# Fitting a nanobody loop to a DUF3887 domain

The site considered here, on a DUF3887 domain-containing protein from Rhodanobacteraceae, sets a helical face beside a β-strand and mixes apolar side chains with glutamines and lysine. A binder must cover the apolar surface and satisfy the exposed strand backbone without burying unpaired polar groups. Binding was never measured: all structures and outcomes below were computed by structure prediction.

Target sequence: MKLFGLAVCLSLSAFMGAAHGETPCETASTRLLDALDRGDYAGATVDFDTTMKAKLSADTLSQVWQAIPPQFGERGAREPVQTTQLGEHSVVLTPLHYGQQMIDAQVTCAADGKITGFFIKPHH

Starting nanobody (VHH) sequence: EVQLVESGGGLVQAGGSLRLSCAASGSTVSGNSVGWYRQAPGKQRVVVASILDDGSIKYSNSVKGRFTISRDNAKNTVYLQMNSLKPEDTAVYYCWLIYLGALEYWGQGTQVTVSS

Numbering runs sequentially along each chain rather than following an antibody scheme. Every change lay in the binder's CDR3 loop, and each design was compared with its parent, the best design up to that point.

## G101→V + A102→V + L103→Y

Binder G101 grazed target F118 and F119, A102 lay against target L56 and V64 with a backbone hydrogen bond to I120, and L103 touched target I68 and I120. The variant seemed, in the model, to bind far less strongly than the parent. It had no reliable pose, perhaps because enlarging three consecutive residues crowded the loop.

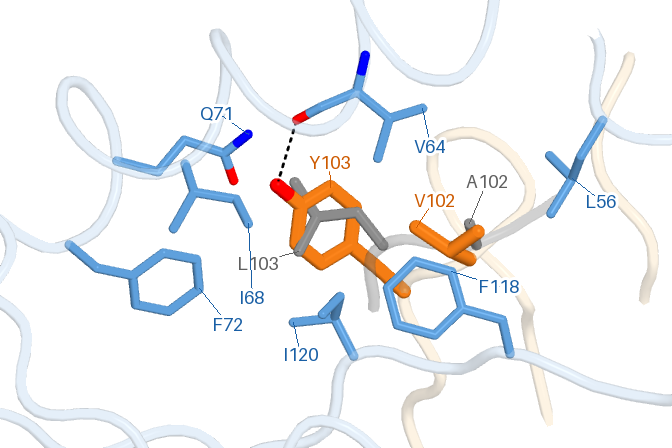
A102→V and L103→Y near target L56, V64, I68 and I120, with old side chains in gray, new ones in orange and target residues in blue. These views use one predicted model apiece and draw its polar contacts as dashes; the discussion ignores those that don't recur across predictions.

## L100→A + E104→D + Y105→F

L100 rested on target T60, Q63 and V64. E104 bonded backbone to backbone with target I120 and touched K121, while Y105 met target Q71 and F72. The model suggested that these changes greatly hindered recognition. D104 and F105 kept their predecessors' contacts, but A100 only skimmed the target, making lost helix coverage a plausible, though not isolated, cause.

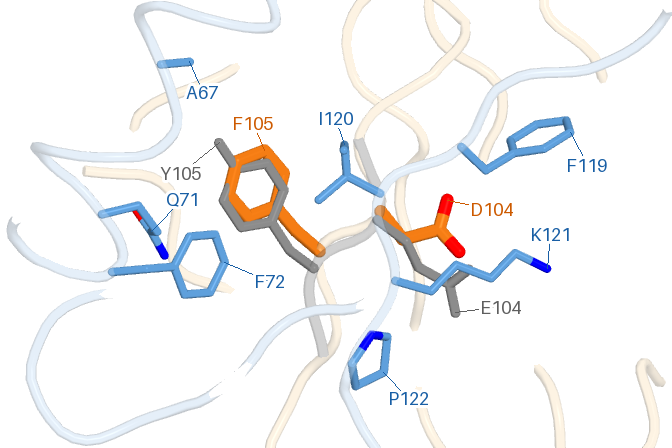
E104→D and Y105→F beside target Q71, F72, I120 and K121.

## Y99→H + L100→R + L103→M

Y99 brushed target Q63, V64 and A67, while L100 sat on the same helix and L103 against target I68 and I120. Benchmarked against the parent, the variant ranked far lower for predicted binding. No dependable pose emerged. A charge beside target V64 may have been costly, but the changes could not be separated.

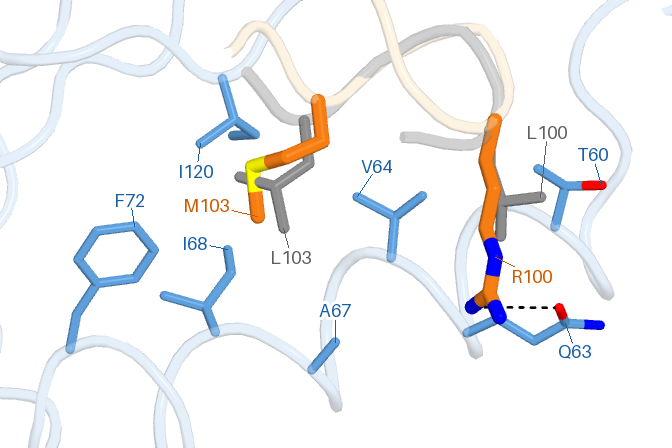
L103→M and L100→R with target Q63, V64, I68 and I120.

## E104→I

E104 paired its backbone with target I120 and laid its side chain along target K121. Relative to the parent, E104→I was predicted to bind much worse, and the complex could not be modelled with confidence. Isoleucine retains the backbone groups, so the loss probably arose from exchanging a flexible acid for a branched hydrocarbon beside a lysine.

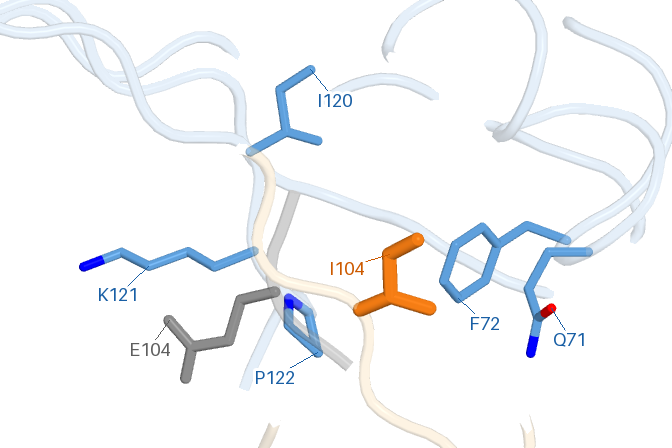
E104→I laid onto the earlier design's pose, near target I120, K121 and P122.

## A102→V

The small A102 touched target L56 and V64 and hydrogen-bonded to the backbone of target I120. With valine in place, the target was predicted to be engaged about as well as by the parent. V102 kept these interactions and added packing with target F118 and I120, while binder Y99 settled against target V64. There was apparently room for valine but no net benefit, and the change was not kept.

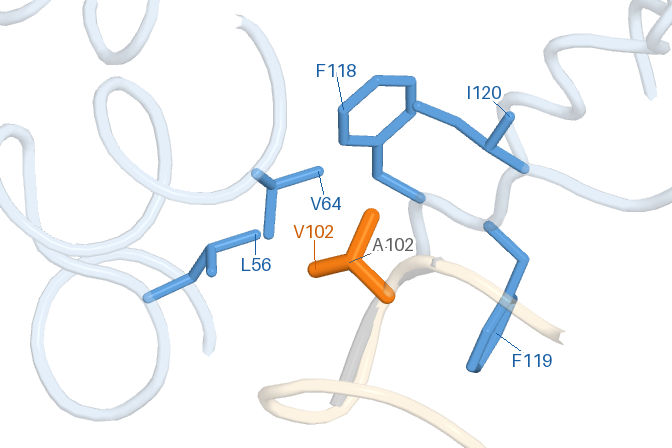
A102→V among target L56, V64, F118 and I120.

## Y99→K

Y99 made only glancing contact with target Q63, V64 and A67. As a variant of the parent, Y99→K was a stronger predicted binder, and it became the new parent. K99 had no persistent contact with the target, so the contacts did not explain the gain. Removing a ring that contributed little may have helped the loop settle.

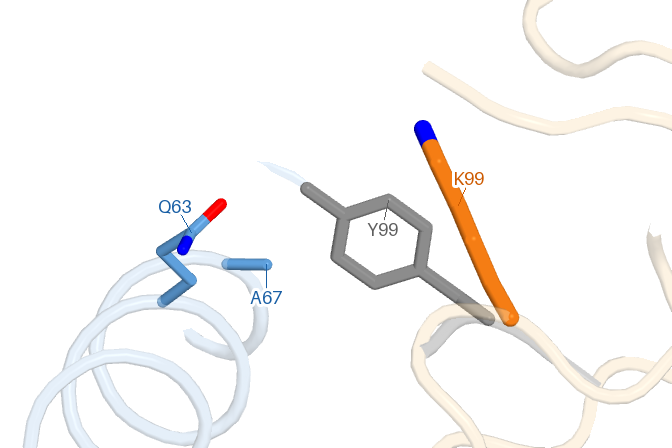
Y99→K beside target Q63 and A67.

## L100→I

In the Y99→K parent, L100 lay on target Q63 and V64. The L100→I variant appeared to bind far less strongly in the prediction, which found no trustworthy pose. Because the two residues are isomers, shape was the likely issue: branching next to the backbone could distort the loop or shorten its reach toward the helix.

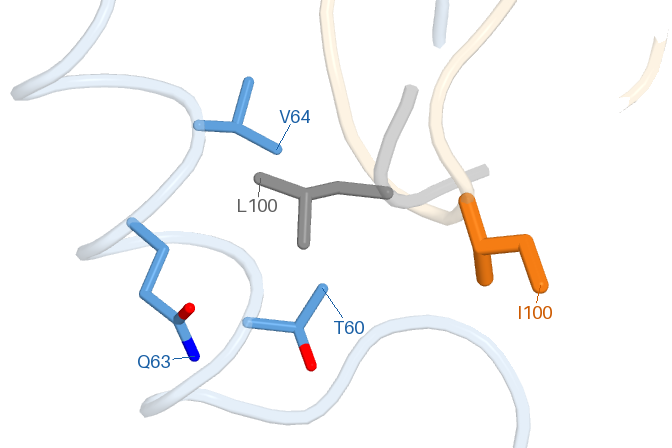
L100→I laid onto the earlier design's pose, by target T60, Q63 and V64.

## A102→F

A102 sat against target L56 and V64, with its backbone bonded to target I120. The model indicated that A102→F severely impaired recognition. No convincing pose remained. Since valine had been tolerated, the phenyl ring probably exceeded the space available between helix and strand.

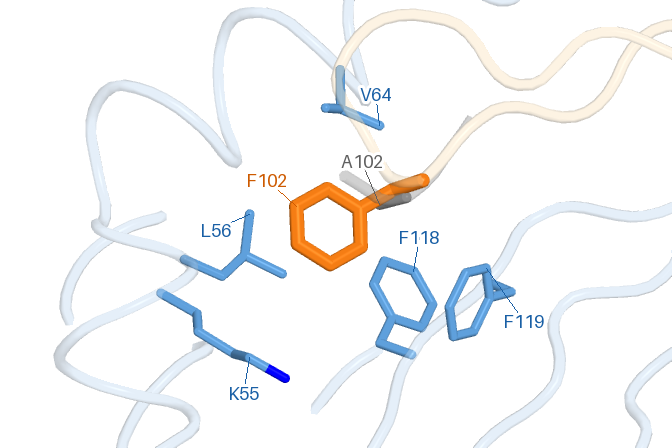
A102→F near target L56, V64, F118 and F119.

## L100→T + L103→M + E104→I

L100 contacted target Q63 and V64, L103 contacted target I120, and E104 met target I120 and K121. Against the parent, this design ranked far lower for computed binding and lacked a reliable pose. E104→I had already been damaging alone, and threonine shares the early branching of the isoleucine tried at position 100, so either could have contributed.

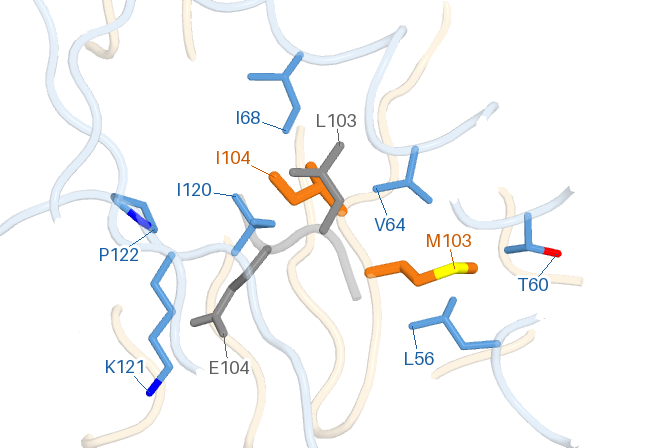
L103→M and E104→I with target I68, I120, K121 and P122.

## L100→I + A102→S + E104→L

L100 covered target Q63 and V64, A102 touched target L56 and V64, and E104 lay along target K121, the last two also bonding to the target I120 backbone. The combination was expected to bind much worse than the parent. Its placement was uncertain. L100→I alone could account for this, so little could be inferred about the other changes.

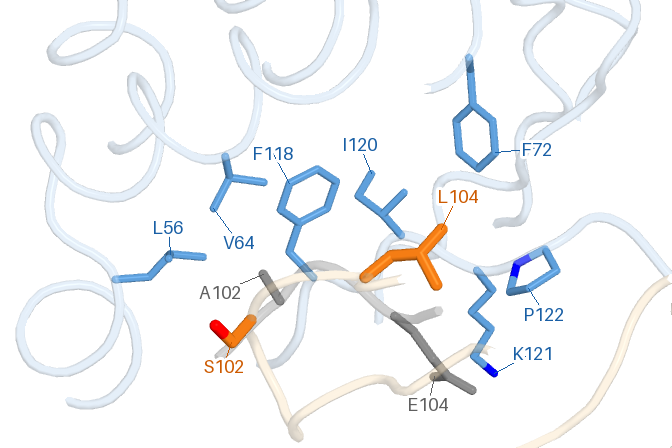
A102→S and E104→L near target L56, V64, I120 and K121.

## I98→L + L100→F + Y105→F

I98 rested on target F119, L100 on target Q63 and V64, and Y105 on target Q71 and F72. With these changes in place, the modelled binder engaged the target better than the parent did, and all three were carried forward.

Each new residue kept the same partners. Binder E104 gained contact with target P122, and framework W106 with target F72 and K121, although A102 lost target V64 and W106 lost target H124. A broad ring at position 100 may have covered the helix better, but the gain belonged to the set as a whole.

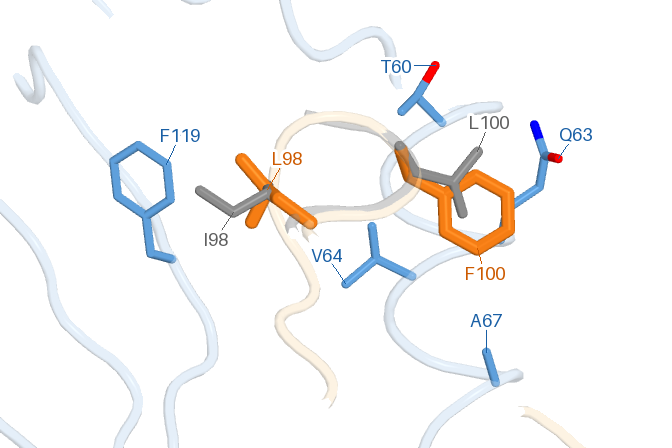
L100→F and I98→L against target Q63, V64 and F119.

## F100→R

The new parent's F100 lay on target Q63 and V64. F100→R was computed to be a much weaker binder. R100 kept both contacts and hydrogen-bonded to target Q63; binder A102 regained target V64, while framework R45 lost target H124. The added bond probably could not repay the cost of replacing an apolar ring with a charged chain.

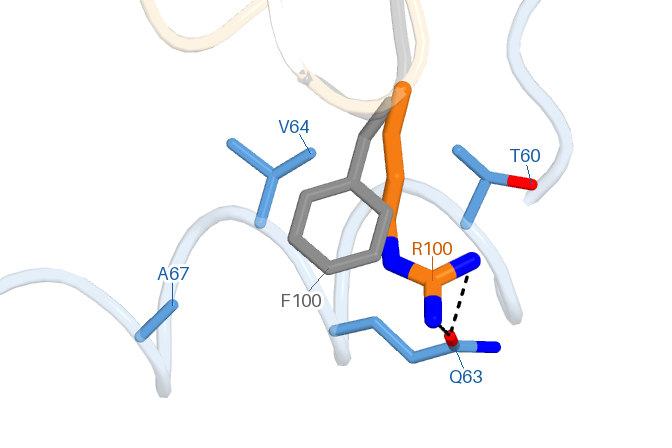
F100→R beside target T60, Q63, V64 and A67.

## F100→A

F100 again supplied the starting contacts with target Q63 and V64. In the model, the alanine variant seemed to bind far less strongly than the parent. A100 scarcely reached target L56, T60 and V64, and renewed contact between binder A102 and target V64 did not compensate. A methyl group was apparently too small to cover the helix.

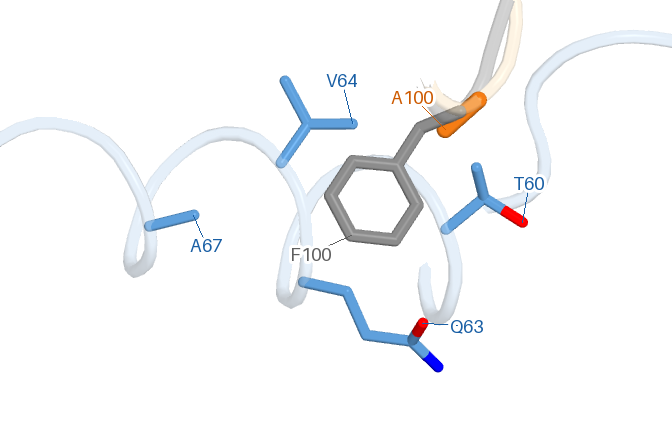
F100→A beside target T60, Q63, V64 and A67.

## G101→S + A102→R + L103→M

G101 grazed target F119, A102 touched target L56 and bonded to I120, and L103 met target I68 and I120. The model suggested that these changes hindered recognition. The old contacts persisted, while R102 also reached target M52 and V64, and M103 target A67 and F72. Wider contact thus brought no advantage, possibly because arginine placed a charge among apolar residues.

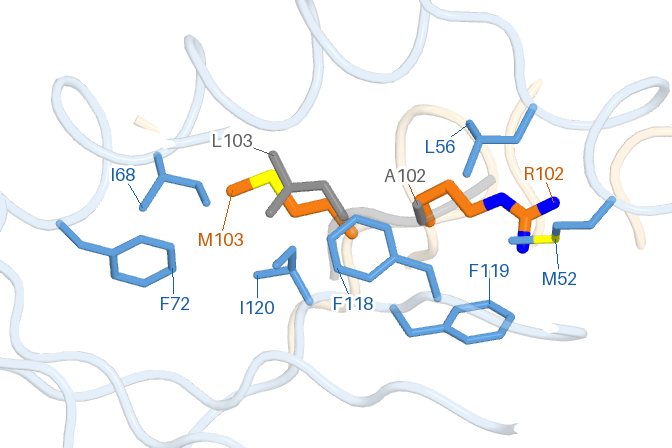
A102→R and L103→M among target M52, L56, I68, F72 and I120.

## G101→S + A102→P + L103→F

G101 lay lightly on target F119, A102 bonded to the target I120 backbone beside L56, and L103 touched target I68 and I120. Compared with the parent, the variant ranked far lower for predicted binding, with no credible pose. Proline lacks an amide hydrogen and restricts the backbone, which could disrupt strand pairing, though the bulkier F103 might also have interfered.

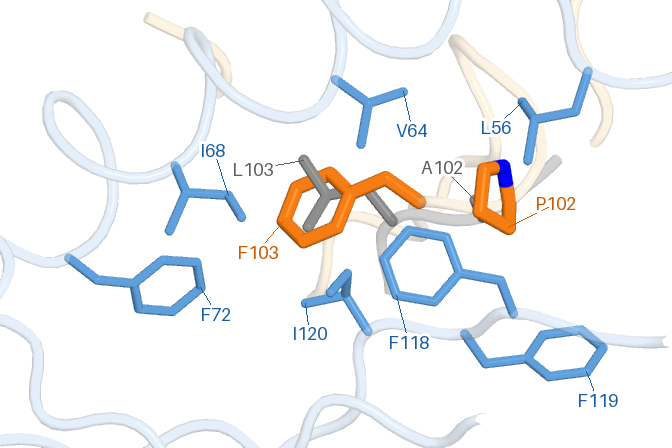
A102→P and L103→F near target L56, I68, F118 and I120.

## L103→N

L103 bridged the target's helix and strand through I68 and I120. Relative to the parent, L103→N was predicted to bind much worse. The model could not place it with confidence. Asparagine is close to leucine in shape, so burying a polar amide between isoleucines was the likely penalty.

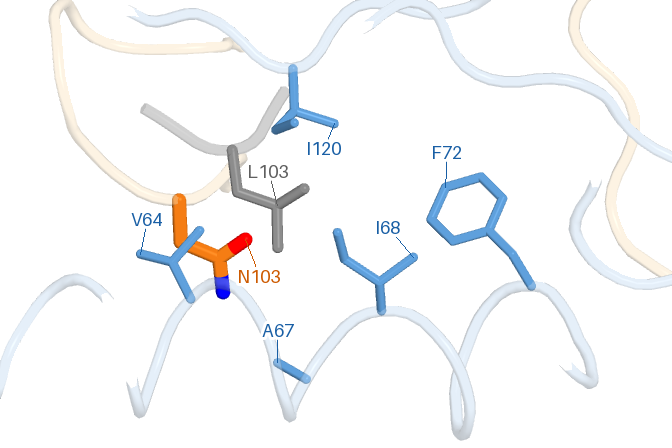
L103→N with target V64, I68, F72 and I120.

## F100→H

F100 presented its ring to target Q63 and V64. With histidine in place, predicted engagement was worse than with the parent. H100 kept both contacts, and the loss was milder than with arginine or alanine. A flat ring may have preserved part of the fit, although imidazole is smaller and more polar than phenyl.

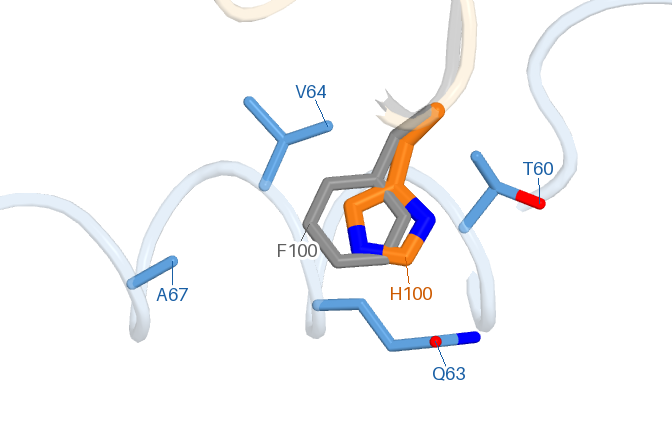
F100→H against target Q63 and V64.

## L98→I + L103→M + F105→Y

L98 touched target F119, L103 target I68 and I120, and F105 target Q71 and F72. This variant was a weaker predicted binder than the parent. I98 kept its contact, M103 added target V64 and F72, and binder E104 formed a salt bridge with target K121. However, Y105 lost target F72 and framework R45 lost target H124. These losses may have outweighed the gains, but the methionine obscured the effect of the two reversions.

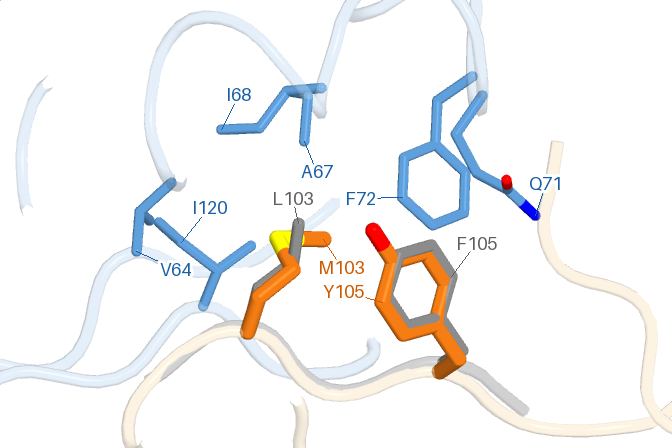
L103→M and F105→Y near target V64, I68, Q71, F72 and I120.

## The resulting design

The best design carried I98→L + Y99→K + L100→F + Y105→F. It ranked above the starting nanobody for predicted binding, and its interface was modelled with confidence.

Final sequence: EVQLVESGGGLVQAGGSLRLSCAASGSTVSGNSVGWYRQAPGKQRVVVASILDDGSIKYSNSVKGRFTISRDNAKNTVYLQMNSLKPEDTAVYYCWLLKFGALEFWGQGTQVTVSS

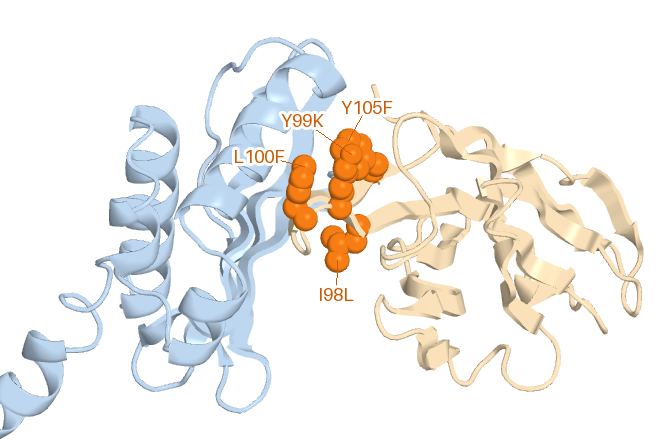
The whole final complex, with the target in pale blue, the binder in pale orange and the side chains that differ from the start as orange spheres.

## What the target asks of a binder

The predictions favored a loop that paired the backbones of binder residues 102 and 104 with target I120 and placed apolar side chains against the neighboring helix. Position 100, over target Q63 and V64, suited phenylalanine or leucine; alanine, arginine, isoleucine and, less severely, histidine were disfavored. Position 102, by target L56, accepted alanine or valine but not phenylalanine. Position 103 favored leucine between target I68 and I120: asparagine was strongly disfavored, and methionine or aromatic residues appeared only in poorer combinations. At 104, glutamate was preferred to isoleucine near target K121 and P122.

At the margins, lysine was favored over tyrosine at 99, while L98 on target F119 and F105 on target Q71 and F72 were supported only together with F100. The unchanged framework completed the site, with V2 bonding to target Q71, Y37 and W106 meeting target P122, and R45 touching target H124. Overall, the predictions favored preserving shape and strand pairing and avoiding charge or excess bulk at the apolar center, even where a substitution offered additional contacts.